The target is a proteophosphoglycan from Saccharospirillaceae.

Target sequence: MQLEALLQHIGDQKQPPVERWDPPFCGDLDMQIRRNGDWFYQGTPIGRPAMVKLFASVLKREGDDYFLVTPVEKVGLQVEATPFIAVSADRVEDTWIVTNNLGEQQPLDVAHPLDATGDPDNPTLSWRRNLPARVHQNLMYQWQSWALEQGGLDASGRLWLDSGGQRFLLAQT

Starting binder: RRRRRRRRLSPEERERLKKSLIGSILKTEEETEGVLSEEERFEELKKLLIKNFFPIMPLRDFVDILYDFYEEEERRQ

This is the structural model for those sequences.
Amino acid sequence: MQLEALLQHIGDQKQPPVERWDPPFCGDLDMQIRRNGDWFYQGTPIGRPAMVKLFASVLKREGDDYFLVTPVEKVGLQVEATPFIAVSADRVEDTWIVTNNLGEQQPLDVAHPLDATGDPDNPTLSWRRNLPARVHQNLMYQWQSWALEQGGLDASGRLWLDSGGQRFLLAQT
Amino acid sequence: RRRRRRRRLSPEERERLKKSLIGSILKTEEETEGVLSEEERFEELKKLLIKNFFPIMPLRDFVDILYDFYEEEERRQ
Repeated sequence: MQLEALLQHIGDQKQPPVERWDPPFCGDLDMQIRRNGDWFYQGTPIGRPAMVKLFASVLKREGDDYFLVTPVEKVGLQVEATPFIAVSADRVEDTWIVTNNLGEQQPLDVAHPLDATGDPDNPTLSWRRNLPARVHQNLMYQWQSWALEQGGLDASGRLWLDSGGQRFLLAQT
Repeated sequence: RRRRRRRRLSPEERERLKKSLIGSILKTEEETEGVLSEEERFEELKKLLIKNFFPIMPLRDFVDILYDFYEEEERRQ
């Protein structure tokens, strides 16, 4: 698949316009997104993928707080680390197309950057605006191997990953 | 942080919306089974929920109804 066609397809996937909704805050749900990406409601795992994907589609971050939102109310939930996990990626032309634990896709580029500045051993992706995704260990290993083969290690021990016409800090030795 | 603004659904409104929501899920599943891929079926369900339920249903009721529905469905399997 050509990169341009794939990016058009990704952009055509509809998401609820959560940023346009300004509903009243109606308290917290007993809901938690665990570090491993599992969702819990009232202390019990939510096992149905469709339910998780639906709730993730209305997830909104305000500062360090996370909410589910609709046009009529906003409710809080707990996120242990990040709401998404980047689990795989495929190289298409000059760009890595990243897939998260819910099967959503986005490119690694300047609009969707990888950020290692907070914790160089645990970079995060910006998923859908300001929602972070930690990078799964298997994808980190794949990217590290690929970046080394491409000559991405510099003299000061920083390993760089090229994608979308940009370089992103992947690791620091 | 503690703040609370209760959504006010009457018991009758809640029951009507619950029946409508569950009915819509079941109808969508029936109509798309064997016709659409699983991804396509989820996208159709998502469109329906955004259009018909997100504007009007309190989120707590929405979550409770879906959770109870899918928990009961899993027990039957």

All structures and binding outcomes here were predicted by computation, and none was measured in an experiment.

The first trial made M57P in a binder loop, where Met57 had no lasting contact with the target. The variant was expected to be a weaker binder and was dropped. Proline only grazed target Glu73, and binder Arg1 lost its contacts. Stiffening this loop may have disturbed the approach to helix 3.

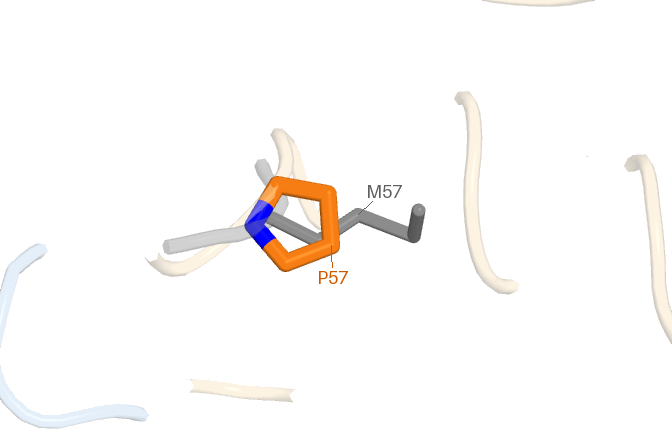
M57P, with the old side chain gray and the new one orange; target residues, blue in close-ups, are too distant to appear here. In every panel, a dashed line is a polar contact in that particular model; the text goes by what most predictions agree on, which may be fewer bonds.

Trial 2 introduced V63A in helix 3, where Val63 lay against target Tyr41 and Phe55. This was expected to be a stronger binder, and it became the best design so far. Alanine kept both contacts, and binder Tyr67 gained a hydrogen bond to the backbone of target Pro45, although binder Arg1 and Leu49 lost some packing. The smaller side chain probably let the helix settle more comfortably against the two rings.

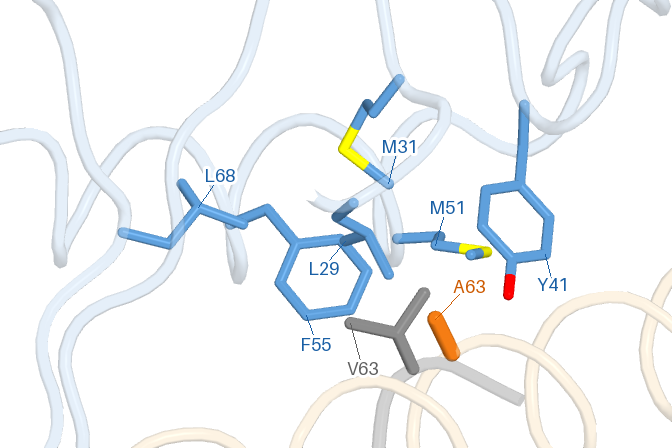
V63A among target Tyr41, Met51 and Phe55.

Trial 3 combined R3W/R6L/F42M. In the binder's N-terminal tail, Arg3 rested on target Phe25 and Arg6 brushed Cys26 and Glu73; in helix 2, Phe42 met target Ala50, Lys53 and Leu54. Predicted binding was about the same, and the mutations were not kept. Trp3 found no stable partner, Leu6 grazed target Val72, and Met42 traded target Leu54 for Pro49.

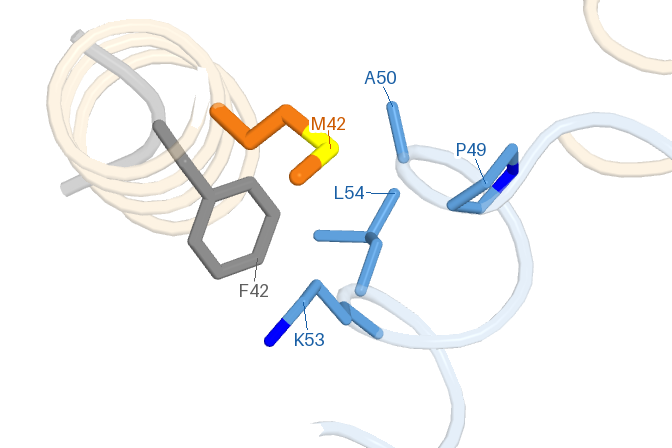
F42M beside target Pro49, Ala50, Lys53 and Leu54.

In trial 4, Y67L replaced a helix 3 tyrosine that contacted target Tyr41, Ile46 and Met51 and hydrogen-bonded to Thr44 and the Pro45 backbone. A comparable binder was expected, so tyrosine stayed. Leucine held the three nonpolar contacts and added target Phe55, perhaps offsetting the loss of the hydrogen bonds and of a salt bridge from binder Glu73 to target Arg48.

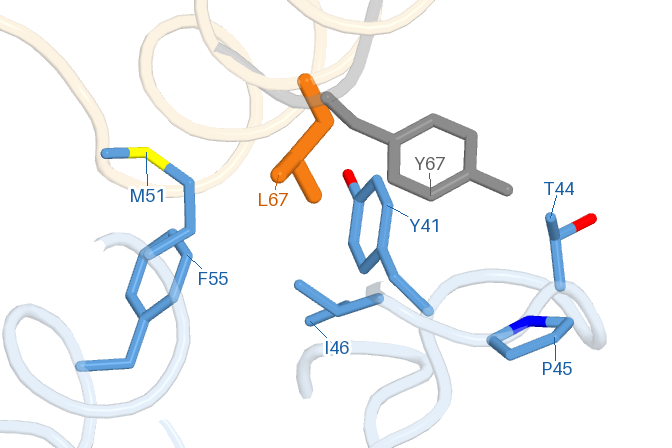
Y67L with target Tyr41, Thr44, Pro45, Ile46, Met51 and Phe55.

Trial 5 made R4F/R6Y/L59R. Binder Arg4 and Arg6 skimmed the target around Phe25 and Cys26, while Leu59, at the start of helix 3, nestled among target Leu68, Thr70, Glu73 and Val75. The result was expected to be a much weaker binder. Arg59 kept those neighbours and the backbone hydrogen bond to target Glu73, and the new tail aromatics made only glancing contact. A charge in that largely nonpolar pocket was a plausible cause, though it was not tested alone.

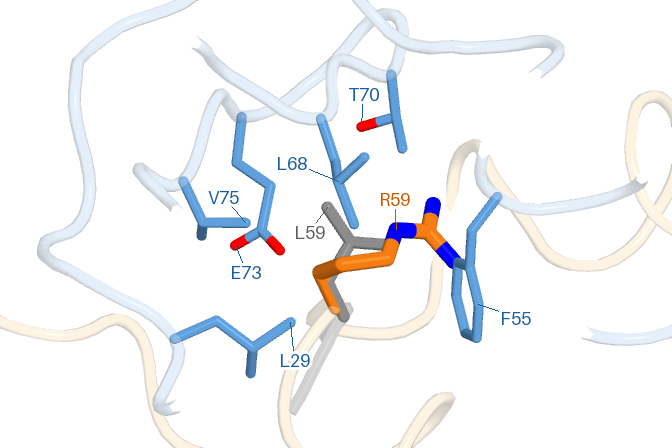
L59R among target Leu68, Thr70, Glu73 and Val75.

Trial 6 changed only the leucine in that pocket, with L59H. Again a much weaker binder was expected. Histidine added hydrogen bonds to the backbone of target Leu68 and Thr70, but binder Phe62 came off target Phe55, and binder Lys46 off target Leu54. The new bonds apparently could not pay for burying a polar, flat ring where leucine had fitted.

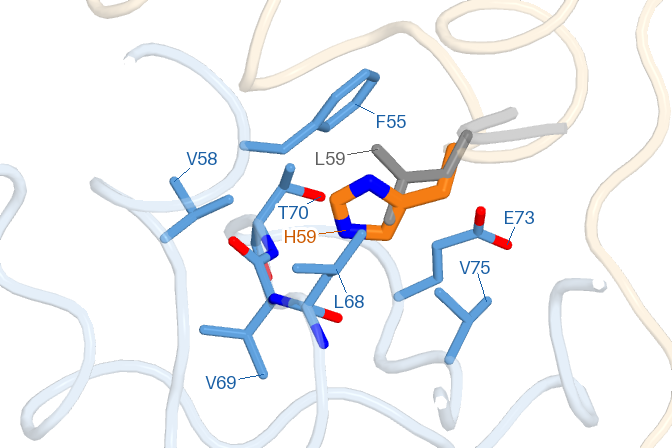
L59H with target Leu68, Val69, Thr70, Glu73 and Val75.

Trial 7 brought together F54A/F62Y/Y67L. The binder's loop residue Phe54 covered target Leu54, Val58 and Thr70; in helix 3, Phe62 touched target Leu54 and Phe55, and Tyr67 lay on the target patch around Ile46. The combination was expected to be a weaker binder. Ala54 reached only target Thr70 and Tyr62 only target Leu54, while Leu67 packed as in trial 4. Since Y67L alone had been neutral, the cost likely came from replacing one or both phenylalanines.

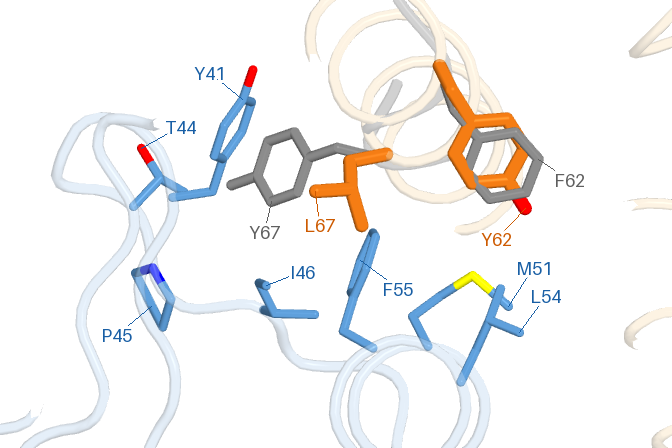
Y67L and F62Y near target Tyr41, Ile46, Met51, Leu54 and Phe55.

Trial 8, L66V, shortened a helix 3 side chain that leaned on target Met51. Expected binding hardly moved, and leucine was retained. Valine still reached the methionine, suggesting that a smaller hydrophobic group sufficed.

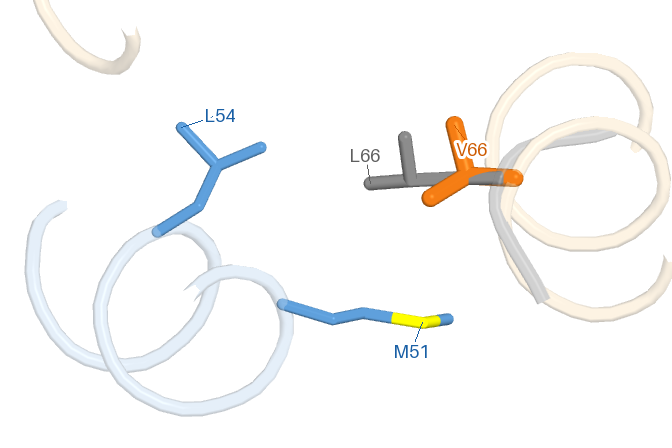
L66V next to target Met51 and Leu54.

Trial 9 tested F54V/D64I/E71R. Binder Phe54 spanned target Leu54, Val58 and Thr70; along helix 3, Asp64 hydrogen-bonded to target Tyr41 and Glu71 brushed target Pro45. This variant was expected to be a far weaker binder. Val54 retained only target Thr70, Ile64 lost the hydrogen bond, and Arg71 had no steady partner. Binder Phe62 and Ala63 also left target Phe55, so several losses probably added up.

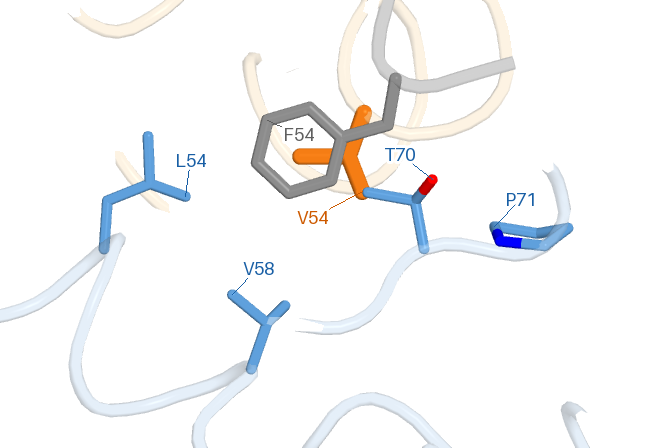
F54V with target Leu54, Val58, Thr70 and Pro71.

In trial 10, Y70W enlarged a helix 3 ring that sat against target Arg48 and Met51. It was expected to bind about equally well and was not adopted. Tryptophan added target Ala50, and binder Glu29 formed a salt bridge with target Arg48. The contacts did not explain why these gains made no difference.

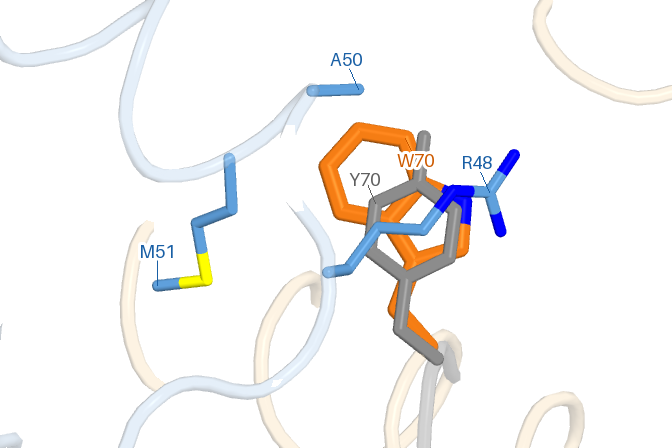
Y70W beside target Arg48, Ala50 and Met51.

Trial 11 made E43Y/P58H/R60L. Binder Glu43 in helix 2 and Pro58 in the loop lightly touched target Lys14 and Glu73, respectively, while Arg60 in helix 3 lay on target Leu29. A far weaker binder was expected. The variant could not be placed reliably on the target, so there were no contacts from which to assign blame.

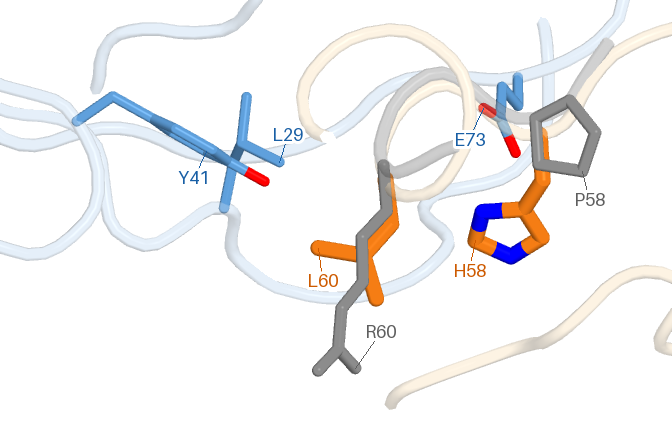
R60L and P58H with target Leu29, Tyr41 and Glu73.

Trial 12 introduced R4G/L66P/Y70N. Binder Arg4 grazed target Phe25, Leu66 touched target Met51, and Tyr70 met both that methionine and target Arg48. This too was expected to be a much weaker binder, and its position on the target was uncertain. Proline lacks the amide hydrogen a helix needs and may have distorted helix 3, although losing the ring at position 70 could also have mattered.

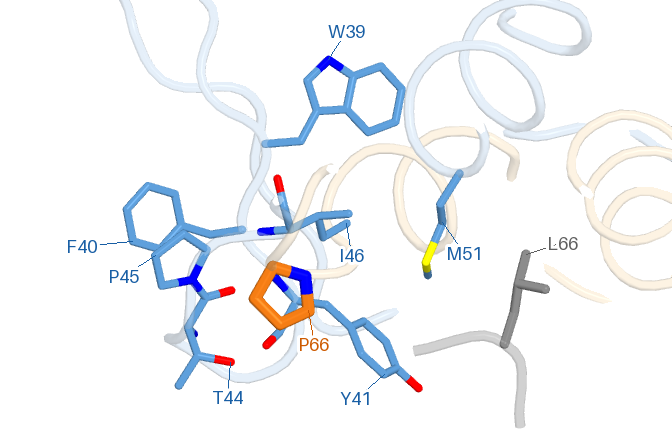
L66P, with the variant laid onto the earlier design's pose, near target Tyr41, Ile46 and Met51.

Trial 13 put R60S/Y67L/E74D into helix 3. Arg60 had rested on target Leu29, Tyr67 on target Tyr41, Ile46 and Met51, and Glu74 had scarcely reached target Arg48. The variant was expected to be a stronger binder, and all three mutations joined V63A in the best design so far. The Ser60 backbone hydrogen-bonded to target Tyr41, Leu67 added target Phe55, and Asp74 took over the salt bridge to target Arg48 from binder Glu73. Given that Y67L was neutral alone, the gain probably needed at least one of the other two mutations.

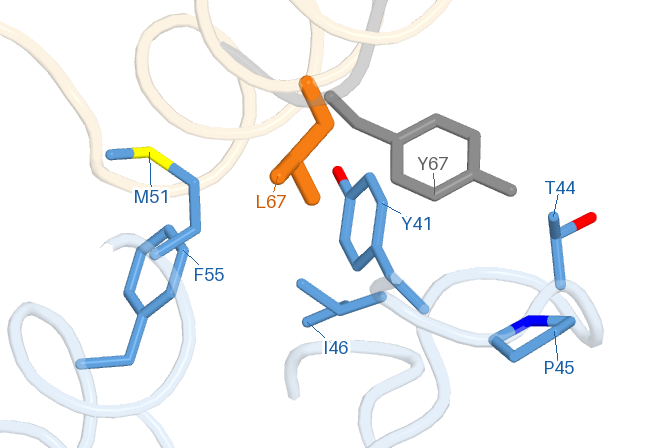
Y67L among target Tyr41, Ile46, Met51 and Phe55.

Trial 14 applied P55V/L59Y/D64V to that design. Binder Pro55 touched target Pro71 from the loop, Leu59 filled its pocket, and Asp64 bonded to target Tyr41. The prediction was for a far weaker binder, with no dependable bound arrangement. A bulky, polar tyrosine at position 59 would fit the earlier losses there, but the other mutations may have contributed.

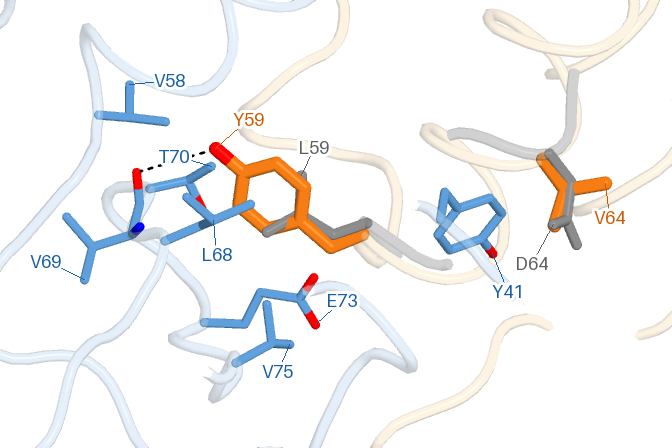
L59Y and D64V with target Tyr41, Leu68, Thr70 and Val75.

Trial 15, R7F, altered a tail arginine that had no consistent target contact. The variant was expected to be neither a stronger nor a weaker binder and was set aside. Phe7 settled on target Val72, a contact perhaps too peripheral to matter.

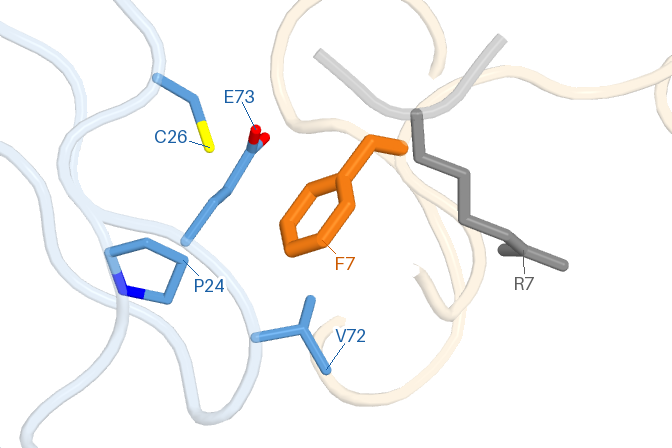
R7F near target Pro24, Cys26, Val72 and Glu73.

Trial 16 combined F42Y/K46D/M57I. In helix 2, Phe42 contacted target Ala50, Lys53 and Leu54, and Lys46 shared that leucine; the loop's Met57 now brushed target Val72. A weaker binder was expected. Tyr42 kept only target Ala50, Asp46 and Ile57 held their predecessors' contacts, and binder Leu67 slipped off target Phe55. Thinner packing may have been responsible, though the charge reversal could not be excluded.

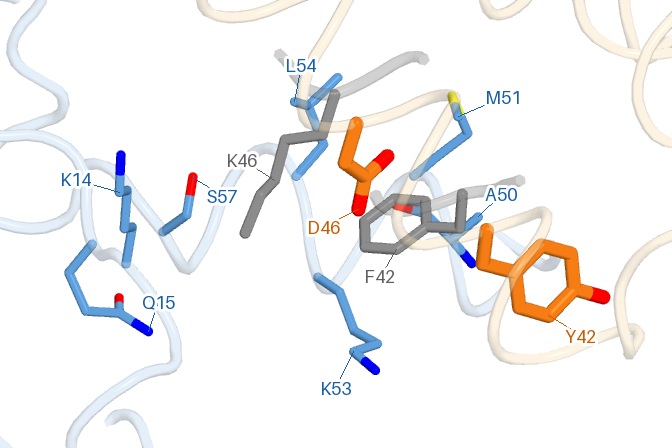
K46D and F42Y with target Lys14, Ala50, Lys53 and Leu54.

Trial 17 made R2Y/R6L/P55N. Binder Arg2 lay on target Phe25, Arg6 hydrogen-bonded to the backbone of target Cys26, and Pro55 met target Pro71. It was expected to be a similar binder and was not carried forward. Tyr2 lost its contact, Leu6 lay along target Gly27, Asp28 and Leu29, and Asn55 stayed on target Pro71. The tail seemed to exchange one set of minor contacts for another.

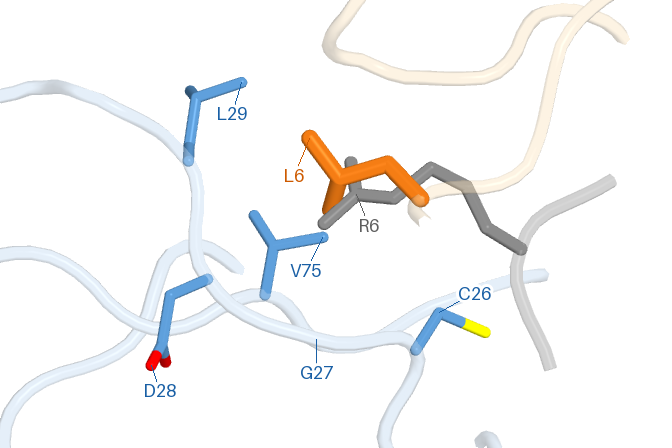
R6L, with the old binder laid onto the new pose, beside target Cys26, Gly27, Asp28 and Leu29.

The best design overall came from trial 13 and carried R60S/V63A/Y67L/E74D. It was expected to be a much stronger binder than the starting design, and its interface was predicted with confidence.

Final binder: RRRRRRRRLSPEERERLKKSLIGSILKTEEETEGVLSEEERFEELKKLLIKNFFPIMPLSDFADILLDFYEEEDRRQ

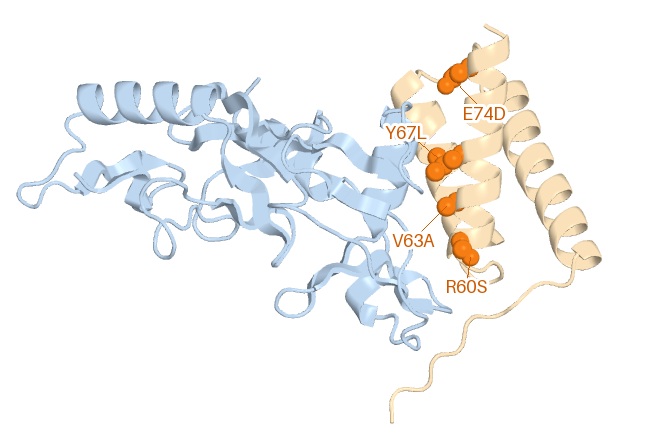
The whole final complex, with the target pale blue, the binder pale orange and the side chains that differ from the start as orange spheres.

The predictions favored a binder whose helix 3 presented a closely fitting hydrophobic face: leucine at 59 in the pocket of target Leu68, Thr70 and Val75, phenylalanine at 62 against target Leu54 and Phe55, and a small alanine at 63 against target Tyr41 and Phe55. Around target Met51 there was more freedom, with leucine or valine at binder position 66, tyrosine or leucine at 67, and tyrosine or tryptophan at 70. Binder Phe42 and Phe54 extended the nonpolar surface, while Ser60 and Asp64 bonded to target Tyr41, and Asp74 paired with target Arg48. The evidence for these five residues, and for Phe62, came only from combined mutations.

The predictions argued against polar or charged residues at binder position 59 and proline at 57 and, less certainly, against shrinking Phe54, making Asp64 hydrophobic or putting proline within helix 3. Adding hydrophobic residues to the N-terminal tail brought no predicted gain.